Design review of an antibody Fv against cofilin 2

Target, cofilin 2: ASGVTVNDEVIKVFNDMKVRKSSTPEEIKKRKKAVLFCLSDDKKQIIVEESKQILVGDIGDTVEDPYTAFVKLLPLNDCRYALYDATYETKESKKEDLVFIFWAPESAPLKSKMIYASSKDAIKKKFTGIKHEWQVNGLDDIKDRSTLGEKLGGNVVVSLEGKPL

Starting Fv: VH: EVQLVESGAEVKKPGSSVKVSCKASGYTFTNYHYHWVRQAPGQGLEWMGGINAGSGSAYYAQKFQGRVTITADESTSTAYMELSSLRSEDTAVYYCARSDHDLPHVFDVWGQGTTVTVSS VL: QSALTQPASVSGSLGQSVTISCTGTSSNIGLGGYVSWYQQHPGKAPNLMIYEEYRGIGVSNRFSGSKSGNTASLTISGLQAEDEADYYCSSEAGKYVVVFGGGTKLTVL

Backbone model:
């Protein structure tokens, strides 16, 4: 093993985003739309990056387009993992799925890229039932939301976050 | 695209010198070290030396001290290796490779290799 | 500095596991020198696979690295035909001094 562990709060955040157990309007506003995970300062754990999230309640208030806002959270010079709760439409229905993103930009330090690459399987195993995984190596790969649409369902996906594809 | 592109193949006479270039693209040249590793036909990899492109400080394997000069030109994003007093046993493929400053001994991107043949 | 010793060749069958050893000295691996592993297919440049226990970007989790005492090991599980290549270990052997092992030819049967 890499010796890097997954902090329990990361798993709690995933389960809260996946299961959707709360229904009051105030609880819905606090649901995470997007969240980043990073190495702890001591490099021993993957932890929730507290300052780097988008809440459902932010959408239509401080956040106009949650996908664009999410992309802006990604650091250009370091790696992250992320969960993004994508809202998309097919011809048949409106859908919502969690996407696990491994952000590994070229400008990240080599050691960081290798630690995150080696820890990816361990964190992914904690995210039981996740259906979508996406490794991203630069802004050019992620700025175009049609790429995520393709990964969610190929040609049948007609919109992402309310924007036609 | 991140890449290192080396200069073309060379045929040299014993006693002469060769200078191989290694042009970097797709990233900030001065944030990395550049190393030279050679491989004689049918043989293993042999580290020759490297340079910190940010500071300009070069360092060499003891075997090559005095015969090899490694330089870096920030304005062209190019590293160079010059090997003097060539002998037939210097016939090899010469690779350049980069490392970042956190792991200066770990080579994550390699050039395609430059064949240098030393013959009379 | 000191050489790193690898077996000249190893072999394994498709789907099996193989381990390639890299034995150093007290002046490199035994002094805590960090070990990396490179894969080289014929006619191609080497490719970084492993740094200590960490895999490079895009490297299969079938590849793993370990180290104990003076010896580092590269283990490849679930052998595939494309794994047939030469493998080199490398270690830091003092500040700004790099050494390579002699290389191991892996044959997949």
């Amino acid at each position: 093993a890499s010796g890097v562990t997954v902090n329990d709060e990361v798993i709690k955040v995933f389960n809260d985003m996946k299961v959707r157990k709360s229904s009051t309007p105030e609880e819905i506003k606090k649901r995470k739309k997007a969240v980043l995970f990073c190495l702890s300062d001591d490099k021993k754990q993957i932890i929730v990056e507290e300052s780097k999230q988008i809440l459902v309640g932010d959408i239509g208030d401080t956040v106009e387009d949650p996908y664009t806002a999410f992309v802006k959270l990604l650091p250009l010079n370091d790696c992250r993992y992320a969960l993004y709760d994508a809202t998309y439409e097919t011809k048949e229905s409106k859908k919502e799925d969690l996407v696990f993103i491994f952000w590994a930009p070229e400008s990240a330090p080599l050691k960081s890229k290798m630690i995150y690459a080696s820890s990816k399987d361990a964190i992914k195993k904690k995210f039981t039932g996740i259906k979508h995984e996406w490794q991203v190596n630069g802004l050019d790969d992620i700025k175009d939301r049609s790429t995520l649409g393709e990964k969610l369902g190929g040609n049948v996906v007609v919109s992402l976050e309310g924007k036609p594809l | 695209e991140v890449q290192l592109v080396e200069s073309g193949a060379e045929v040299k006479k014993p006693g002469s010198s060769v200078k191989v270039s290694c042009k970097a693209s797709g990233y900030t040249f001065t944030n990395y070290h550049y190393h030279w590793v050679r491989q004689a036909p049918g043989q293993g990899l042999e580290w020759m030396g490297g340079i910190n492109a940010g500071s300009g400080s070069a360092y060499y394997a003891q075997k090559f001290q005095g015969r090899v000069t490694i330089t870096a030109d920030e304005s062209t994003s190019t590293a160079y290796m010059e090997l003097s007093s060539l002998r037939s046993e210097d016939t090899a493929v010469y690779y350049c490779a980069r490392s970042d400053h956190d792991l200066p001994h770990v080579f994550d991107v390699w050039g395609q290799g430059t064949t240098v043949t030393v013959s009379s | 500095q000191s050489a790193l010793t690898q077996p000249a060749s190893v072999s394994g069958s498709l789907g099996q596991s193989v381990t390639i050893s890299c034995t150093g000295t007290s002046s490199n691996i035994g002094l805590g020198g960090y070990v990396s592993w490179y894969q080289q297919h014929p006619g191609k440049a080497p490719n970084l696979m492993i740094y200590e226990e960490y895999r490079g970007i895009g490297v299969s989790n079938r590849f793993s690295g370990s180290k104990s005492g003076n010896t580092a090991s590269l283990t490849i599980s679930g052998l595939q035909a494309e794994d047939e290549a030469d493998y080199y270990c490398s270690s830091e052997a003092g500040k700004y001094v790099v050494v390579f092992g002699g290389g191991t030819k892996l044959t997949v049967l």

H: and L: mark the binder's heavy and light chains, each numbered sequentially, and unprefixed residues belong to the target. All structures and binding effects here are computed, not measured.

The site centres on a helical stretch from L110 to D121. In the starting design, CDR-H3 covers L110 and K111 and forms a salt bridge from H:R98 to E106. CDR-L2 and nearby framework residues surround M114 and reach S2, F102, S118 and D121. Each variant is built on the incumbent, the best design so far.

1. L:I57Q leaves the Fv a far weaker predicted binder. The CDR-L2 isoleucine rests against F102 and K113, whereas the glutamine variant cannot be placed reliably on the target. A polar amide probably suits this aromatic ring and lysine stem poorly.

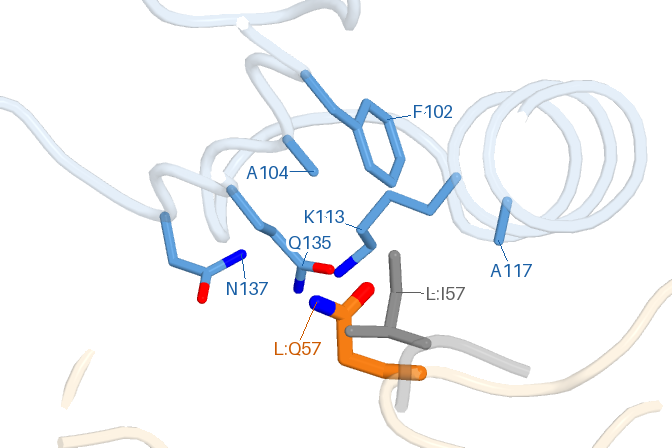
L:I57Q overlaid on the incumbent's pose, with the old side chain gray, the new one orange and target residues, including F102 and K113, blue. Each close-up shows one of several predicted models, with close polar atoms joined by dashes; the text goes by what most predictions agree on, which may be fewer bonds.

2. The H:D102P form is predicted to perform far worse than the incumbent. The aspartate only grazes P109, yet proline leaves no dependable binding mode. It may bend CDR-H3 out of shape, since proline restricts the backbone and removes an amide hydrogen.

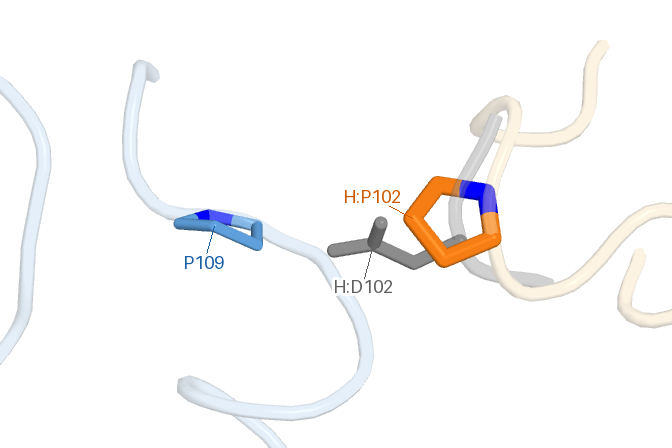
H:D102P overlaid on the incumbent's pose beside P109.

3. L:Y54F + L:I57Y renders the Fv far less potent in modelled binding. L:Y54 lies against S2, M114, I115 and S118, and L:I57 against F102 and K113. The variant's placement is uncertain, and this pair cannot separate the lost hydroxyl at one position from the added bulk at the other.

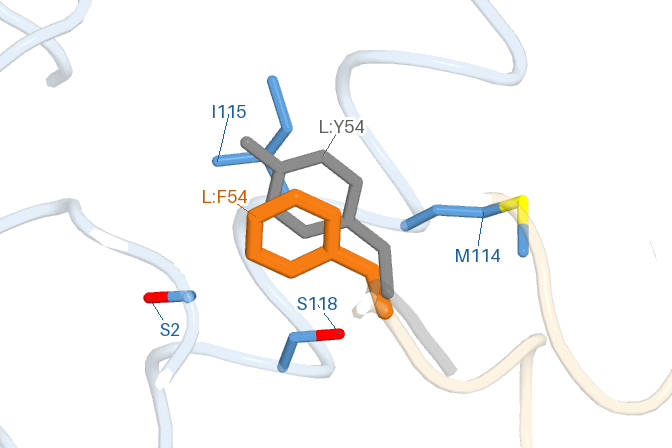
L:Y54F overlaid on the incumbent's pose among S2, M114, I115 and S118.

4. When L:Y51H is introduced, predicted binding is greatly weakened. This framework tyrosine leans on M114, while histidine yields no trustworthy complex. The smaller, more polar ring is probably a poorer partner for methionine.

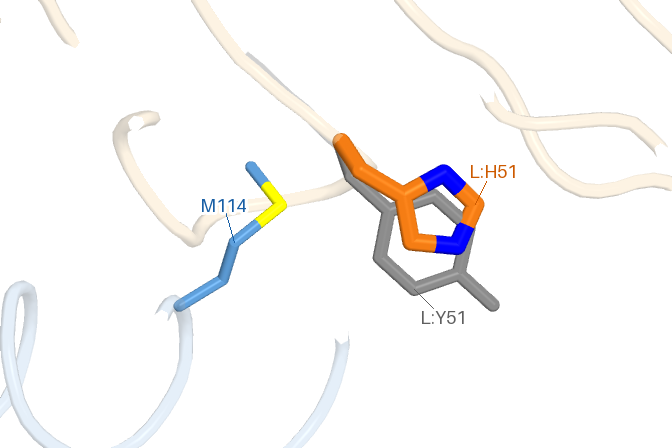
L:Y51H overlaid on the incumbent's pose beside M114.

5. L:G56A makes the Fv a stronger predicted binder and is carried forward. Glycine and alanine both just brush M114 and A117, so the contacts do not explain the gain. Alanine may steady CDR-L2 while taking up little room.

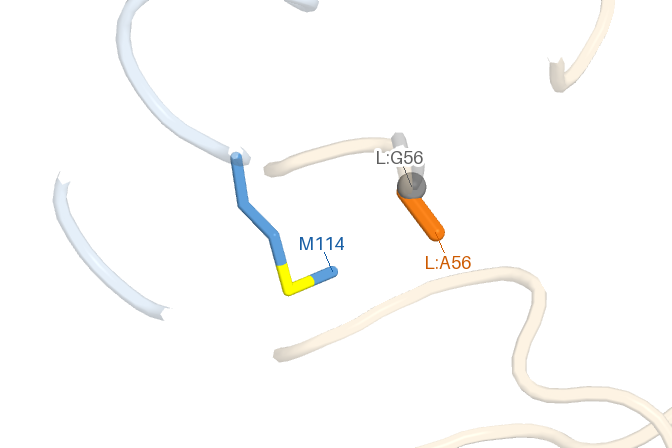
L:G56A next to M114.

6. The H:D102E form is computed to outperform the incumbent and replaces it. Aspartate skims P109, L110 and K111, while glutamate settles against K111. The extra methylene plausibly supplies reach, and an acid suits a lysine neighbour, although no salt bridge is modelled.

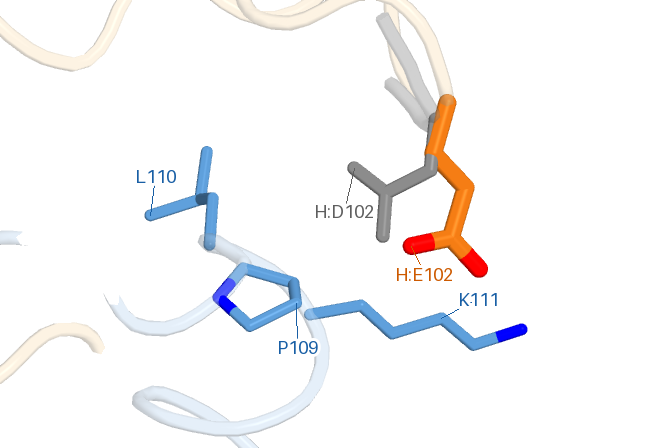
H:D102E with P109, L110 and K111.

7. L:R55L + L:A56I sharply lowers predicted binding potency. Leucine keeps the backbone hydrogen bond to S118 but gives up arginine's salt bridge to D121, and isoleucine presses on M114 where alanine hardly reaches. Lost charge, crowding or both could be responsible.

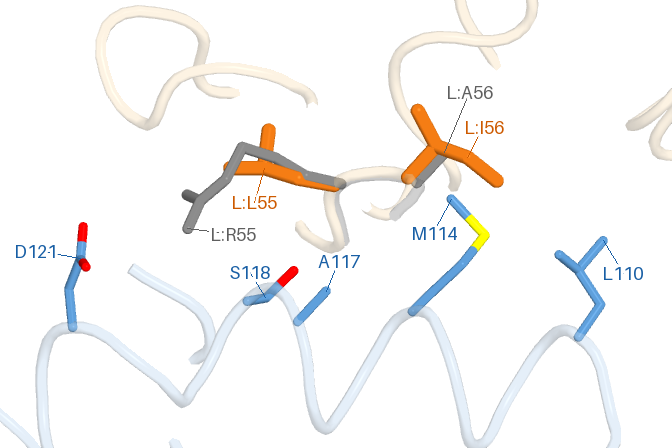
L:R55L + L:A56I with M114, A117, S118 and D121.

8. With H:L103W in the incumbent, predicted binding is weakened. Tryptophan contacts L110 and K111 as leucine does. H:E102 gains a salt bridge to K111, but L:L48 loses touch with L110, suggesting that the large ring disturbs the neighbouring packing.

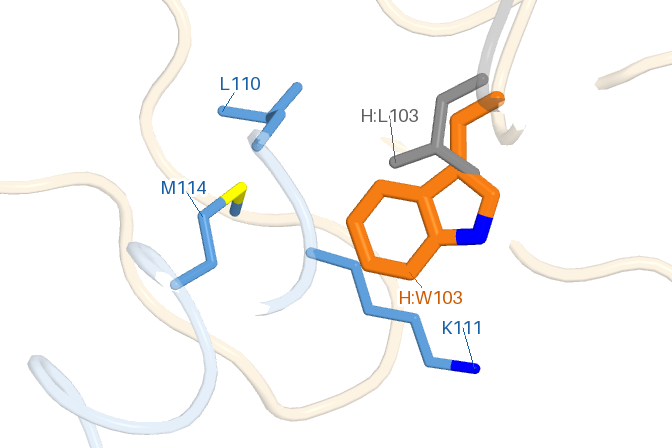
H:L103W with L110, K111 and M114.

9. L:I57Y alone leaves a much weaker predicted binder. Isoleucine touches F102, K113 and A117. Tyrosine keeps F102, reaches A104 and hydrogen-bonds to Q135 and N137, but lets go of K113 and A117. The new bonds apparently cannot replace a compact fit against the helix, and this mutation may also account for variant 3.

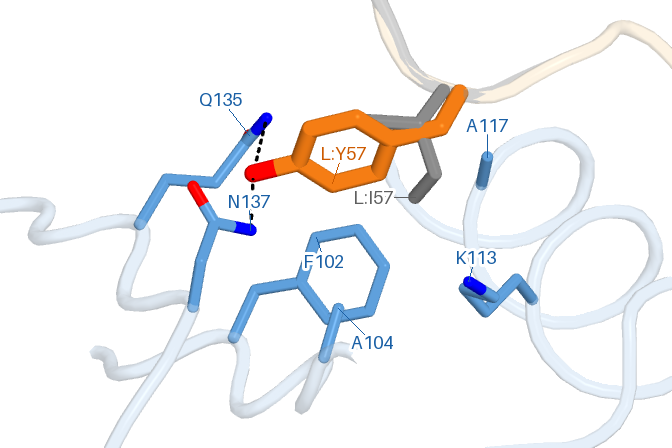
L:I57Y among F102, A104, K113, A117, Q135 and N137.

10. The L:Y34E + L:Y54W form is expected to bind better than the incumbent, and both mutations are kept. Tryptophan retains the tyrosine's contacts with S2, M114, I115 and S118, adds K111 and hydrogen-bonds to the S2 backbone. L:Y51 now meets K111 too. Neither L:Y34 nor L:E34, in CDR-L1, makes a lasting target contact, so the broader indole is the likelier cause, though it is not tested alone.

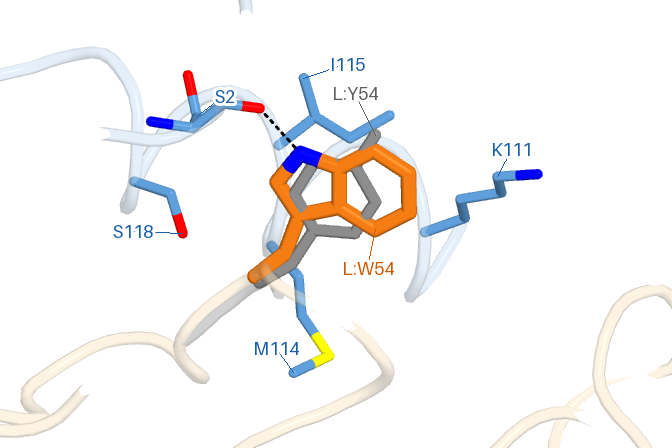
L:Y54W with S2, K111, M114, I115 and S118.

11. H:D108K renders the Fv far less potent in predicted binding. Both residues sit against L110, but L:L48 parts from L110 and L:I57 from F102. Reversing the charge near K113 may shift the interface, even though H:R98 is no longer close to that like-charged lysine.

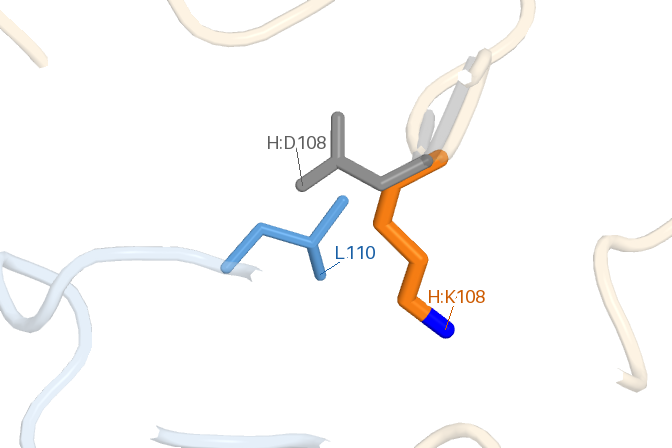
H:D108K beside L110.

12. When L:R55K is introduced, predicted binding is essentially unchanged, and the incumbent stays. Arginine by now has only its backbone hydrogen bond to S118, without the D121 salt bridge. Lysine keeps that bond, lies against S118 and hydrogen-bonds to the A117 backbone. Either long, positive side chain seems to serve.

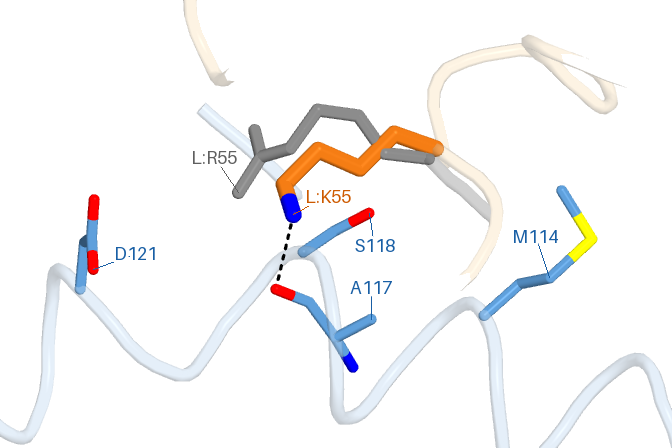
L:R55K with M114, A117, S118 and D121.

13. H:D108E leaves the Fv about as good a predicted binder and is not adopted. Glutamate keeps the L110 contact and adds a salt bridge to K113, while H:L103 regains L110. The cost of ordering a longer side chain may cancel these additions.

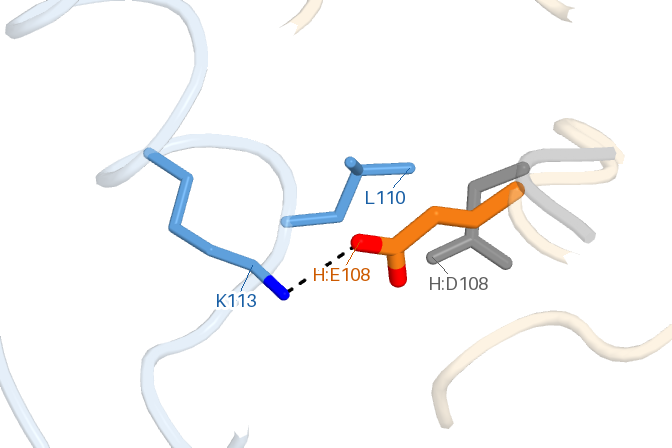
H:D108E with L110 and K113.

14. The L:A56W form is predicted to fare far worse than the incumbent. Alanine lightly touches M114 and A117, whereas tryptophan lies across L110, K113 and M114. H:L103 picks up L110 and L:R55 bonds to the S118 backbone, but L:L48 loses L110 and L:I57 loses F102. The ring probably wedges these light-chain neighbours away from the target.

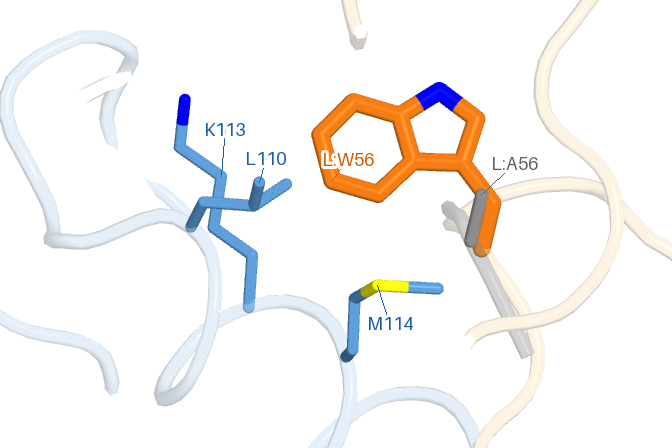
L:A56W with L110, K113 and M114.

The best design is variant 10, which carries H:D102E + L:Y34E + L:Y54W + L:G56A and is predicted to bind far better than the start.

Final Fv: VH: EVQLVESGAEVKKPGSSVKVSCKASGYTFTNYHYHWVRQAPGQGLEWMGGINAGSGSAYYAQKFQGRVTITADESTSTAYMELSSLRSEDTAVYYCARSDHELPHVFDVWGQGTTVTVSS VL: QSALTQPASVSGSLGQSVTISCTGTSSNIGLGGEVSWYQQHPGKAPNLMIYEEWRAIGVSNRFSGSKSGNTASLTISGLQAEDEADYYCSSEAGKYVVVFGGGTKLTVL

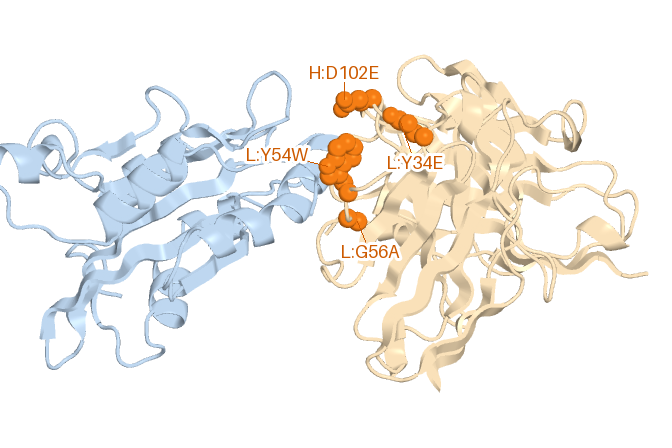
The final complex, with the target pale blue, the binder pale orange and side chains that differ from the start as orange spheres.

The predictions favor close hydrophobic packing around L110 and M114, edged with polar contacts. H:V106, H:D108 and L:L48 cover L110, while L:L48, L:Y51 and L:W54 enclose M114. Around them, H:R98 pairs with E106, H:D100 bonds to the L110 backbone and L:N61 bonds to D121.

On the light chain, they favor tyrosine at L:51, alanine at L:56, isoleucine at L:57 and a broad aromatic at L:54 (tryptophan, tested alongside L:Y34E), with either arginine or lysine at L:55. On the heavy chain, they favor glutamate at H:102 and leucine at H:103 against K111, and either acid at H:108. They argue against histidine at L:51, bulk at L:56 or H:103, polar or larger residues at L:57, proline at H:102 and positive charge at H:108. Added contacts are not expected to pay when they cost L:L48 its hold on L110 or pull L:57 away from F102 or the helix.